# Side-chain substitutions in a minibinder against a winged helix-turn-helix protein

The target was a winged helix-turn-helix domain-containing protein from Gammaproteobacteria.

Target sequence: MNRKHLSNASANAQRKRLLEALKSLGAVNTLYARDRLNIMAPAPRVKELREQGHLIHTDRISITDQNGFLHRNVARYVLIQLAGEKTEK

Starting minibinder sequence: SSPEEQRAALFKRVARHLFSGGGNAVMKVMEILEAKGLEKEFEPDFNRVVNAYVEFRQAINSGDEEATIRAKRRFRRALMKLIVKVARRLQ

The predicted pose of the binder on its target:
């Protein structure tokens, strides 16, 4: 078994979890992805979701974590439109 | 083209996208800002629109019709304010 196969399976599972969270919550920040979705590096997963045709906006926010610490410039990924979803006229 | 024509064209493009659930309108405005090199100048206004859009999506997902109507109105108002500012800047 090689690391490339393990990484692909993990990445596929991560993309599925991330997309479902984006659909349910509308947006996912990096802290949430790490703490609740077990995705240590969400940016590559978001890039892959964009390549699949999903429209995802990235901005930066300040967020206070569960321990009261402020985190600045946290990436937030906002689901704008799912791939294949049709624009009405 | 005149500033009035540019404003009218911008309004027509964005209005069409609002009927598709709002997300395409947000992306259309960002595309215009990037094409004109204005994304940094309008970042705070655009972030307010994005925040309102997230709240709208969350209200839809909650199933609360009254909250959805209120969030949709807030989103549309924030978006129209941004569009007017951008249109004036482009004159």
């Amino acid at each position: 078994m090689n690391r490339k196969h393990l990484s692909n399976a993990s990445a596929n599972a991560q993309r599925k979890r991330l997309l479902e969270a984006l659909k349910s919550l509308g947006a996912v920040n990096t802290l949430y992805a790490r703490d609740r979705l077990n995705i240590m590096a969400p940016a590559p997963r978001v890039k892959e979701l964009r390549e699949q045709g999903h429209l995802i906006h990235t901005d930066r926010i300040s967020i206070t974590d569960q321990n009261g610490f402020l985190h600045r410039n946290v990436a937030r990924y906002v689901l704008i439109q799912l791939a294949g979803e049709k624009t009405e006229k | 083209s005149s500033p009035e024509e540019q404003r009218a064209a911008l309004f027509k493009r964005v209005a069409r996208h609002l009927f598709s659930g709002g997300g395409n309108a947000v992306m259309k405005v960002m595309e215009i800002l990037e094409a004109k090199g204005l994304e940094k100048e309008f970042e705070p206004d655009f972030n307010r629109v994005v925040n309102a859009y997230v709240e709208f999506r969350q209200a839809i997902n909650s199933g609360d019709e009254e909250a959805t109507i209120r969030a949709k109105r807030r989103f549309r108002r924030a978006l129209m304010k941004l569009i007017v500012k951008v249109a004036r800047r482009l004159q």

Nothing was measured in an assay; all structures and effects on binding were predicted by a model.

1. Note on N24D/R57K: predicted binding stayed about level with the starting design, which remained the template (the best design so far). In binder helix 1, Asn24 had hydrogen-bonded to target Gln81 and rested against Thr87; aspartate kept the Thr87 contact and moved its hydrogen bond there. In helix 2, Arg57 had only grazed the target, and lysine made no lasting contact. Trading one hydrogen bond for another apparently cost little.

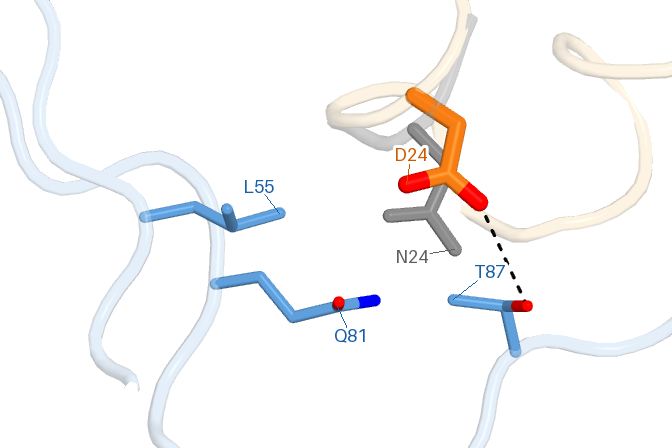
N24D beside target Gln81 and Thr87, with the old side chain gray, the new one orange and target residues blue. The close-ups each come from a single predicted structure, whose polar contacts are dashed; the text counts only contacts that most of the models share.

2. Our model estimated that N24S/Q58E diminished binding. The binder could no longer be placed reliably, so its new contacts were unknown. In the template, Gln58 of helix 2 had hydrogen-bonded to the backbone of target Leu25. Glutamate has a similar shape but lacks the amide's hydrogen-bond donor, which may have mattered, although this design could not separate that loss from the shortening of binder Asn24.

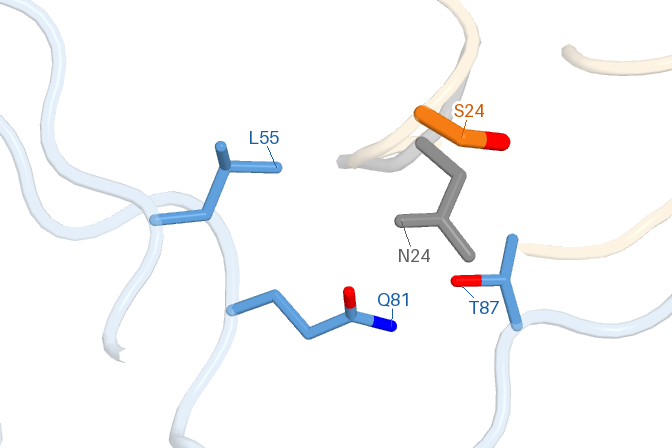
N24S with target Leu55, Gln81 and Thr87.

3. With G23S/Q58D applied, predicted binding was reduced, and again no dependable arrangement emerged. Binder Gly23, in helix 1, had lain just within reach of target Ile80. Aspartate at position 58 was both shorter than glutamine and charged, so it plausibly could not keep the bond to the target's Leu25 backbone. A contribution from the serine could not be excluded.

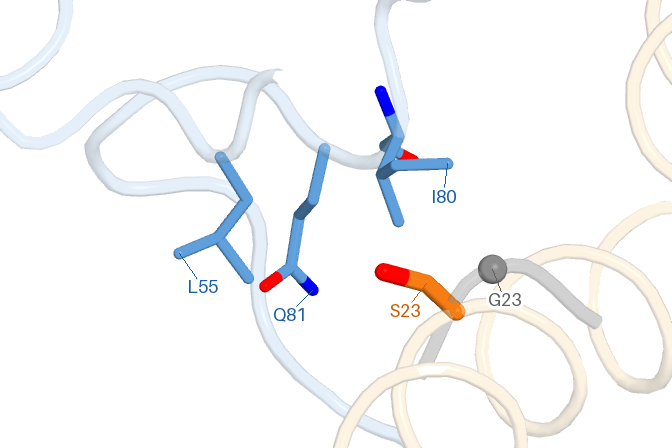
G23S laid onto the template's pose, with target Leu55, Ile80 and Gln81.

4. Once F19W/N51G was introduced, binding was expected to decrease relative to the template. Phe19, in helix 1, had no regular target partner, whereas Asn51, in helix 2, had hydrogen-bonded to target Arg76. Glycine removes that side chain and tends to loosen helices, while tryptophan might have crowded the binder's own fold. The modelled complex was too uncertain to distinguish these explanations.

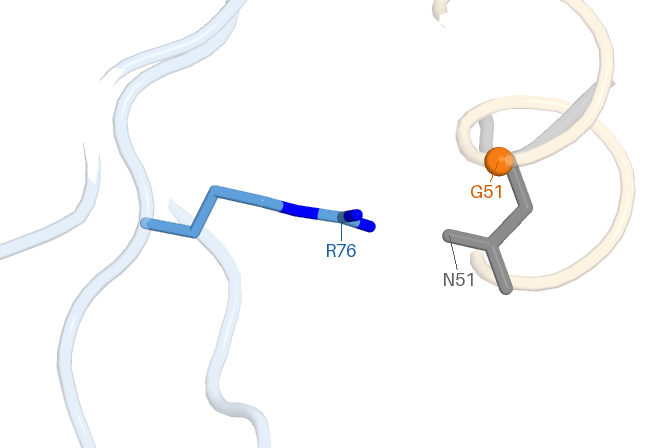
N51G with target Arg76.

5. The predicted effect of V50I/N61L on binding was neutral, and neither helix 2 substitution was retained. Val50 had packed against target His57 and Val78; isoleucine kept only His57. Asn61 had hydrogen-bonded to the backbone of target Lys23 and Ser24, whereas leucine simply leaned on Ser24. Nonpolar contact may have partly compensated for the missing bonds.

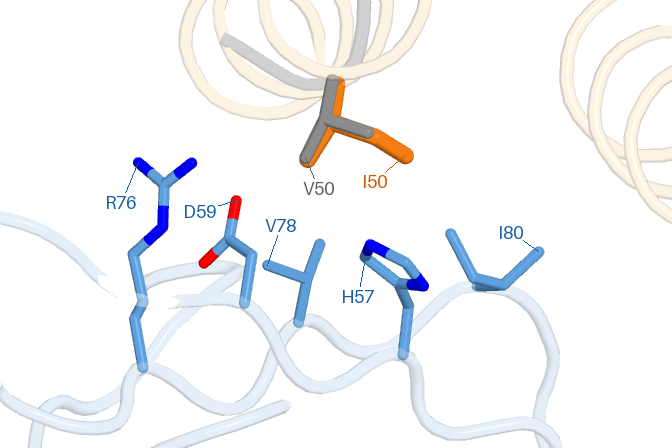
V50I among target His57, Val78 and Ile80.

6. Note on H17D/N24D: computed binding stayed put, as did the template. Position 17, in helix 1, did not engage the target with either side chain. Asp24 this time formed no persistent contact, giving up the asparagine's links to target Gln81 and Thr87. Those links therefore seemed dispensable in this template.

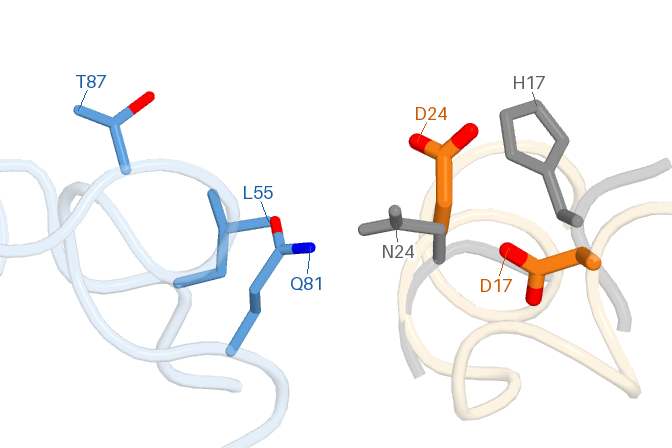
H17D/N24D with target Leu55, Gln81 and Thr87.

7. Our model estimated that R57K alone did not appreciably change binding, and it was not kept. Binder Arg57 had brushed target Lys23, Leu79 and Ile80, and lysine brushed Gly26 and Leu79. Both side chains are long, flexible and positive, which probably made them interchangeable in so loose a contact.

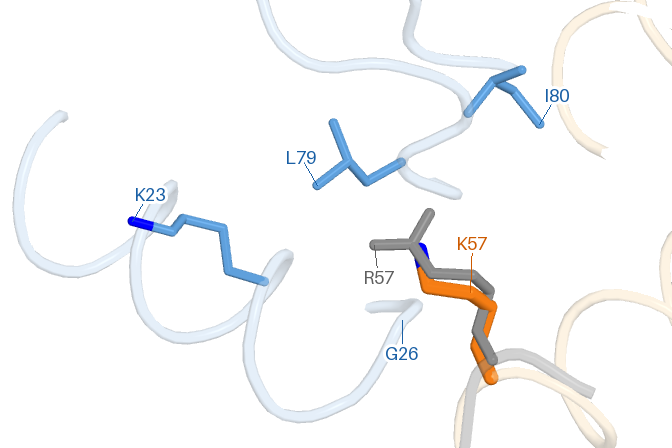
R57K near target Lys23, Gly26, Leu79 and Ile80.

8. With N24S applied alone, binding was predicted to be maintained, and the template was unchanged. The shorter serine lost the contacts with target Gln81 and Thr87 without evident penalty. By comparison, the decline in design 2 now pointed to Q58E, either alone or in combination with the serine.

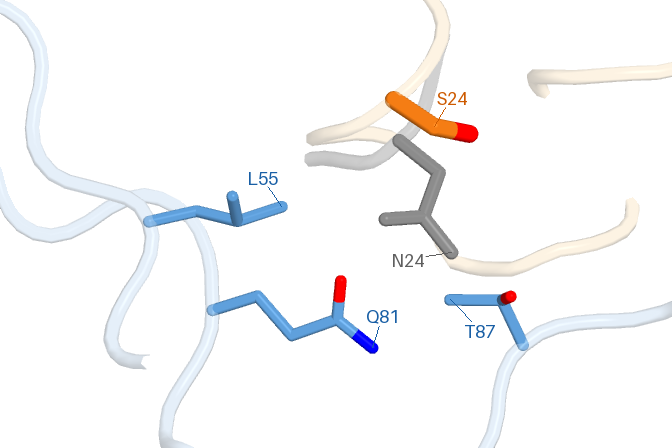
The single substitution N24S near target Gln81 and Thr87.

9. Once S20R/M27R was introduced, binding was expected to increase greatly, and this design became the template. In helix 1, Ser20 had scarcely reached target Thr87, but Arg20 lay against the oppositely charged Glu85. Met27 had packed against target Ile80; Arg27 instead rested on Leu55 and hydrogen-bonded to Gln81. Binder Val26 now covered target Ile80, and binder Asn61 gained packing against target Ser24. Arginine's long nonpolar stem and polar tip plausibly suited this mixed surface, although neither substitution could be credited separately.

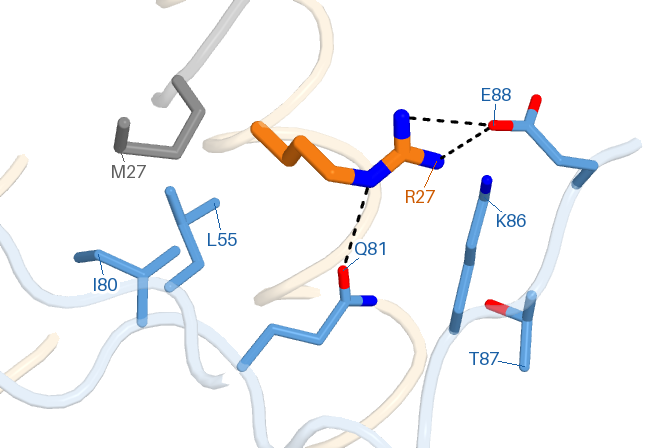
M27R among target Leu55, Ile80, Gln81 and Lys86.

10. The computed effect of N24G/R27E on binding was strongly negative. Glu27 lost the arginine's contacts with target Leu55 and Gln81, and Gly24 lost the asparagine's already faint ones. The binder shifted, and its Arg57 and Asn61 no longer packed against target Gly26 and Ser24, respectively. A shorter, acidic residue at position 27 probably could not span the same surface, though glycine may also have destabilized helix 1.

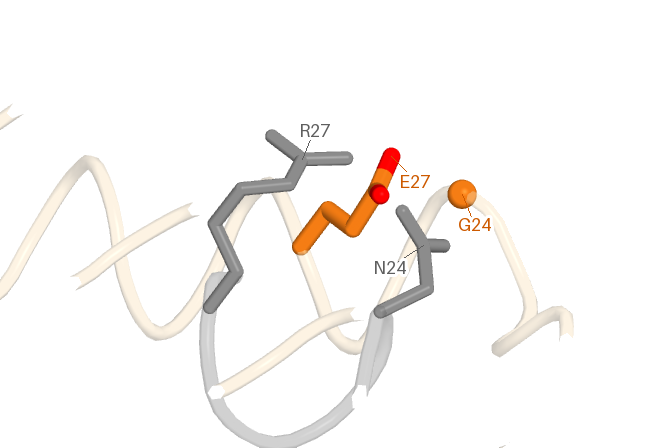
N24G/R27E with the old binder laid onto the new pose and no target residue near enough to draw.

11. Note on V50G/R57F: predicted binding fell sharply, and no reliable placement was found. In the template, Val50 had packed against target His57 and Val78, while Arg57 had lain against target Gly26 and Leu79 and bonded to the Leu79 backbone. Glycine offers no side chain for packing, and a phenyl ring cannot replace that hydrogen bond. Either loss could have undermined the grip of helix 2.

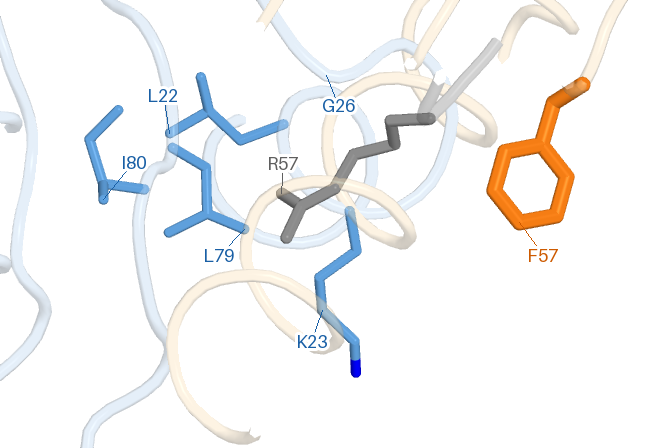
R57F laid onto the template's pose, with target Lys23, Gly26 and Leu79.

12. Our model estimated that F46Y greatly diminished binding. The ring, in helix 2, still met target His57, and binder Asn47 even gained a hydrogen bond to that residue. Farther along the helix, however, binder Tyr53 and Arg57 lost their bonds to the target backbone. The added hydroxyl may have altered how the helix sat, but the local contacts did not explain so large a penalty.

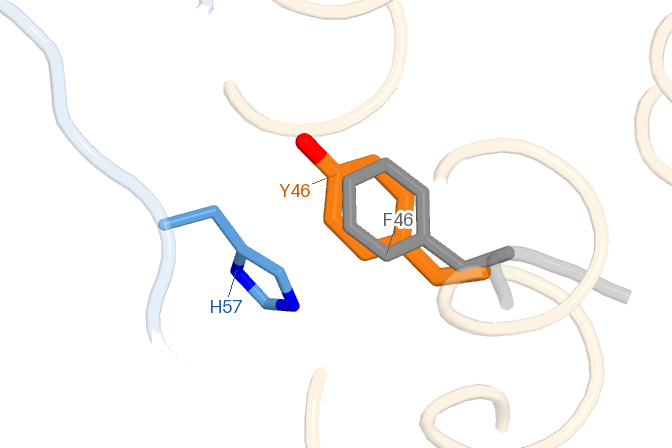
F46Y beside target His57.

13. With Y53L applied, predicted binding was enhanced, and the substitution joined the template. Tyr53, in helix 2, had packed against target Ile80 and hydrogen-bonded to its backbone; leucine kept only the packing. The gain came despite that loss and despite binder Arg27 approaching the similarly charged target Lys86. A compact aliphatic side chain perhaps fitted against Ile80 well enough to outweigh the hydrogen bond.

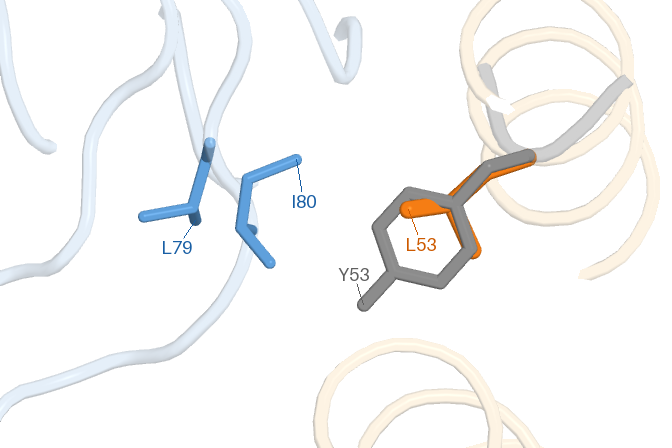
Y53L with target Leu79 and Ile80.

14. Once M30F/Q58F was introduced, binding was expected to drop far below that of the template. Met30, in helix 1, had packed against target Leu55 and Ile80, but phenylalanine held neither. Phe58 lost the glutamine's backbone bond to target Leu25 and hardly touched that residue. Binder Arg20 also lost its salt bridge to target Glu85. Rigid rings seemed poor replacements for these flexible side chains, despite new contacts elsewhere, though their separate costs were unknown.

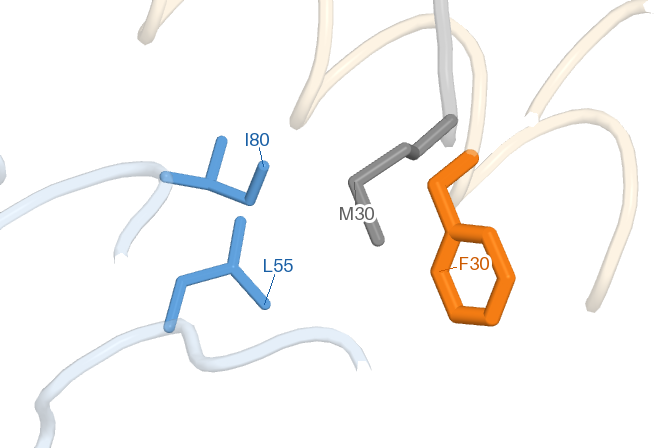
M30F with target Leu55 and Ile80.

15. The modelled effect of G23L on binding was neutral, so the template kept glycine. Leucine reached from helix 1 to pack against target Ile80, as did binder Arg27. Meanwhile, binder Val26 lost its hold on Ile80, and binder Asn24 lost its hydrogen bond to target Gln81. The extra bulk appeared to redistribute contacts without improving the overall fit.

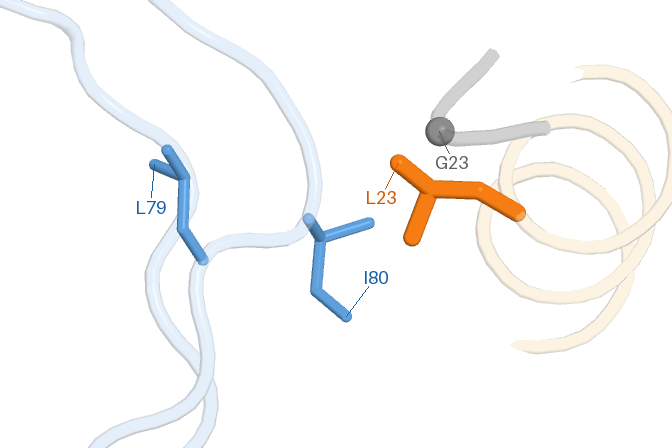
G23L near target Leu79 and Ile80.

16. Note on Q58M/N61F: computed binding went down steeply. The two helix 2 amides had hydrogen-bonded to the backbone of target Lys23, Ser24 and Leu25, and their nonpolar replacements only skimmed that stretch. Leucine had been tolerated at position 61 in design 5, whereas every design replacing Gln58 had fared worse. This suggested that Gln58 mattered more, although it was never changed alone and the bulky Phe61 could have contributed.

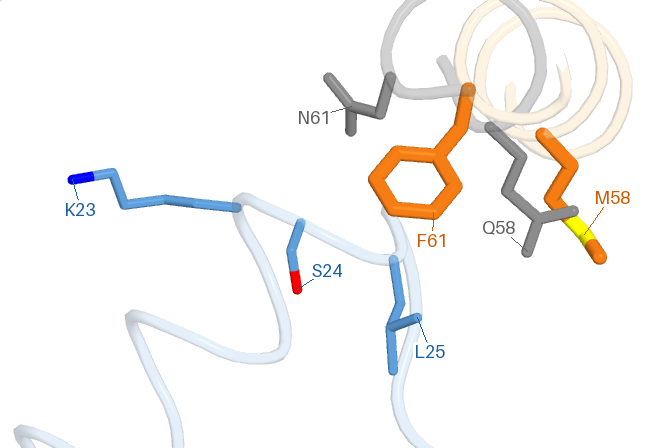
Q58M/N61F alongside target Lys23, Ser24 and Leu25.

17. Our model estimated that V50E/R57K severely diminished binding. The binder adopted a different orientation, in which Glu50 hydrogen-bonded to target His57 and touched Ile80 but lost the valine's contact with Val78. Binder Lys57 bonded to the backbone of target Leu79. Because R57K alone had been neutral on an earlier template, glutamate was the likelier cause, presumably because burying a charge against a largely nonpolar patch is costly.

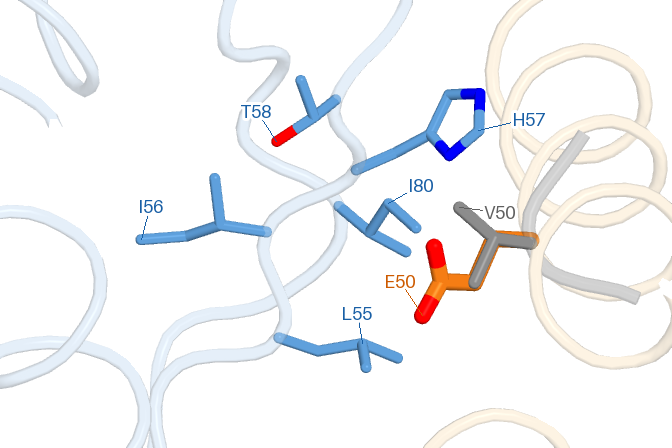
V50E with the old binder laid onto the new pose, near target Leu55, His57 and Ile80.

18. With K28L/F46W applied, predicted binding was greatly reduced. Leu28, in helix 1, gave up only a glancing contact with target Glu88. Trp46 still packed against target His57 and added a hydrogen bond to it, but binder Arg20 and Met30 parted from target Glu85 and Ile80, respectively. Together with F46Y, this suggested that position 46 accommodated larger, more polar rings poorly, although K28L was not tested separately.

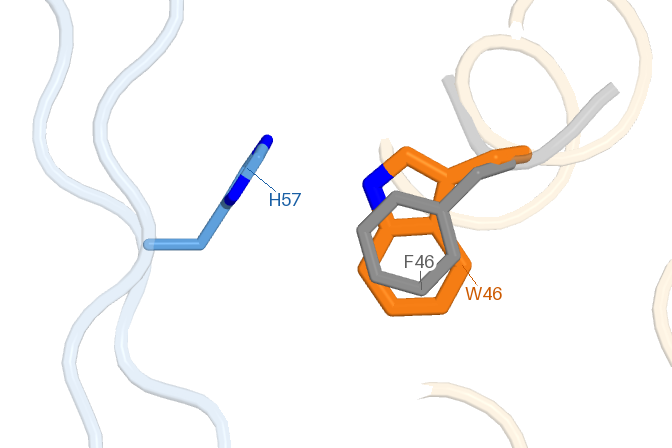
F46W beside target His57.

19. Once R16E/R20K was introduced, binding was expected to increase relative to the template, and both helix 1 substitutions were kept. Lys20 preserved the arginine's packing and salt bridge with target Glu85, while position 16 had no consistent target contact before or after. Binder Arg57 gained packing against target Ser24. These contacts did not clearly explain the gain; Glu16 may have steadied Lys20, one helical turn away, by replacing repulsion with attraction.

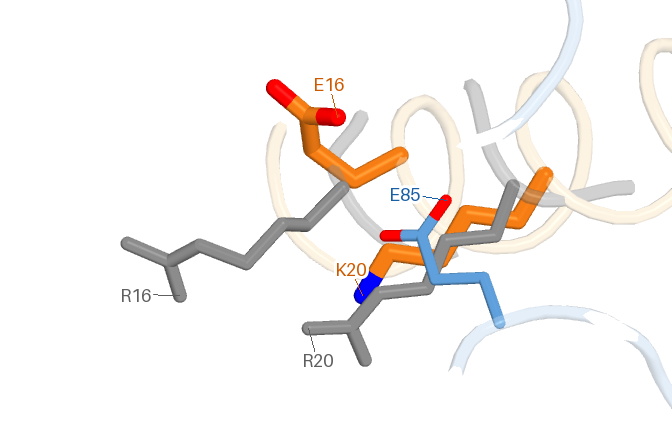
R16E/R20K with target Glu85.

Design 19 was the best overall. It carried R16E/S20K/M27R/Y53L relative to the starting design and was predicted to bind far better, with a confidently modelled interface.

Final sequence: SSPEEQRAALFKRVAEHLFKGGGNAVRKVMEILEAKGLEKEFEPDFNRVVNALVEFRQAINSGDEEATIRAKRRFRRALMKLIVKVARRLQ

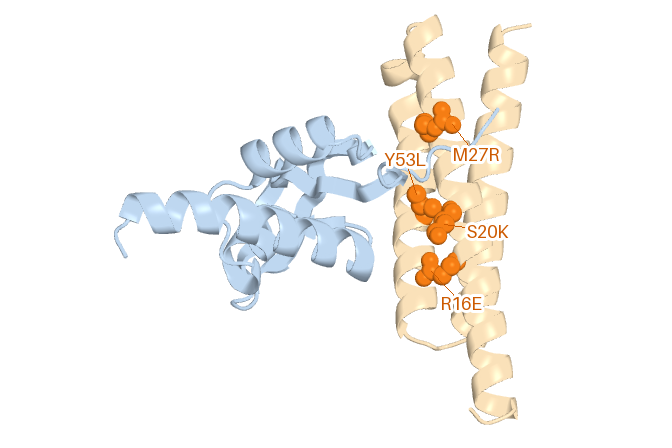
The whole final complex, with the target pale blue, the binder pale orange and side chains that differ from the start as orange spheres.

Taken together, the predictions favored a binder with a nonpolar center of moderately sized side chains. Binder Val26, Met30 and Leu53 gathered around target Ile80, binder Phe46 and Val50 met target His57, and binder Val50 and Val54 covered target Val78. Leucine was preferred to tyrosine at position 53, and phenylalanine was the best ring tried at position 46.

Around that center, the predictions favored polar side chains with sufficient reach. On helix 1, these were a positive residue at position 20 for target Glu85, best as lysine accompanied by Glu16, and arginine at position 27 for target Leu55 and Gln81. On helix 2, Asn51 bonded to target Arg76, while Arg57, Gln58 and Asn61 bonded to the target backbone from Lys23 to Leu25. Binder positions 23 and 24 were more forgiving.

The predictions disfavored designs with acidic residues at binder positions 27, 50 or 58, glycine at 50 or 51, phenylalanine at 30, 57, 58 or 61, or a larger ring at 46, though most of this evidence came from paired substitutions. An added hydrogen bond was no guarantee of better predicted binding, particularly when contacts elsewhere were disturbed.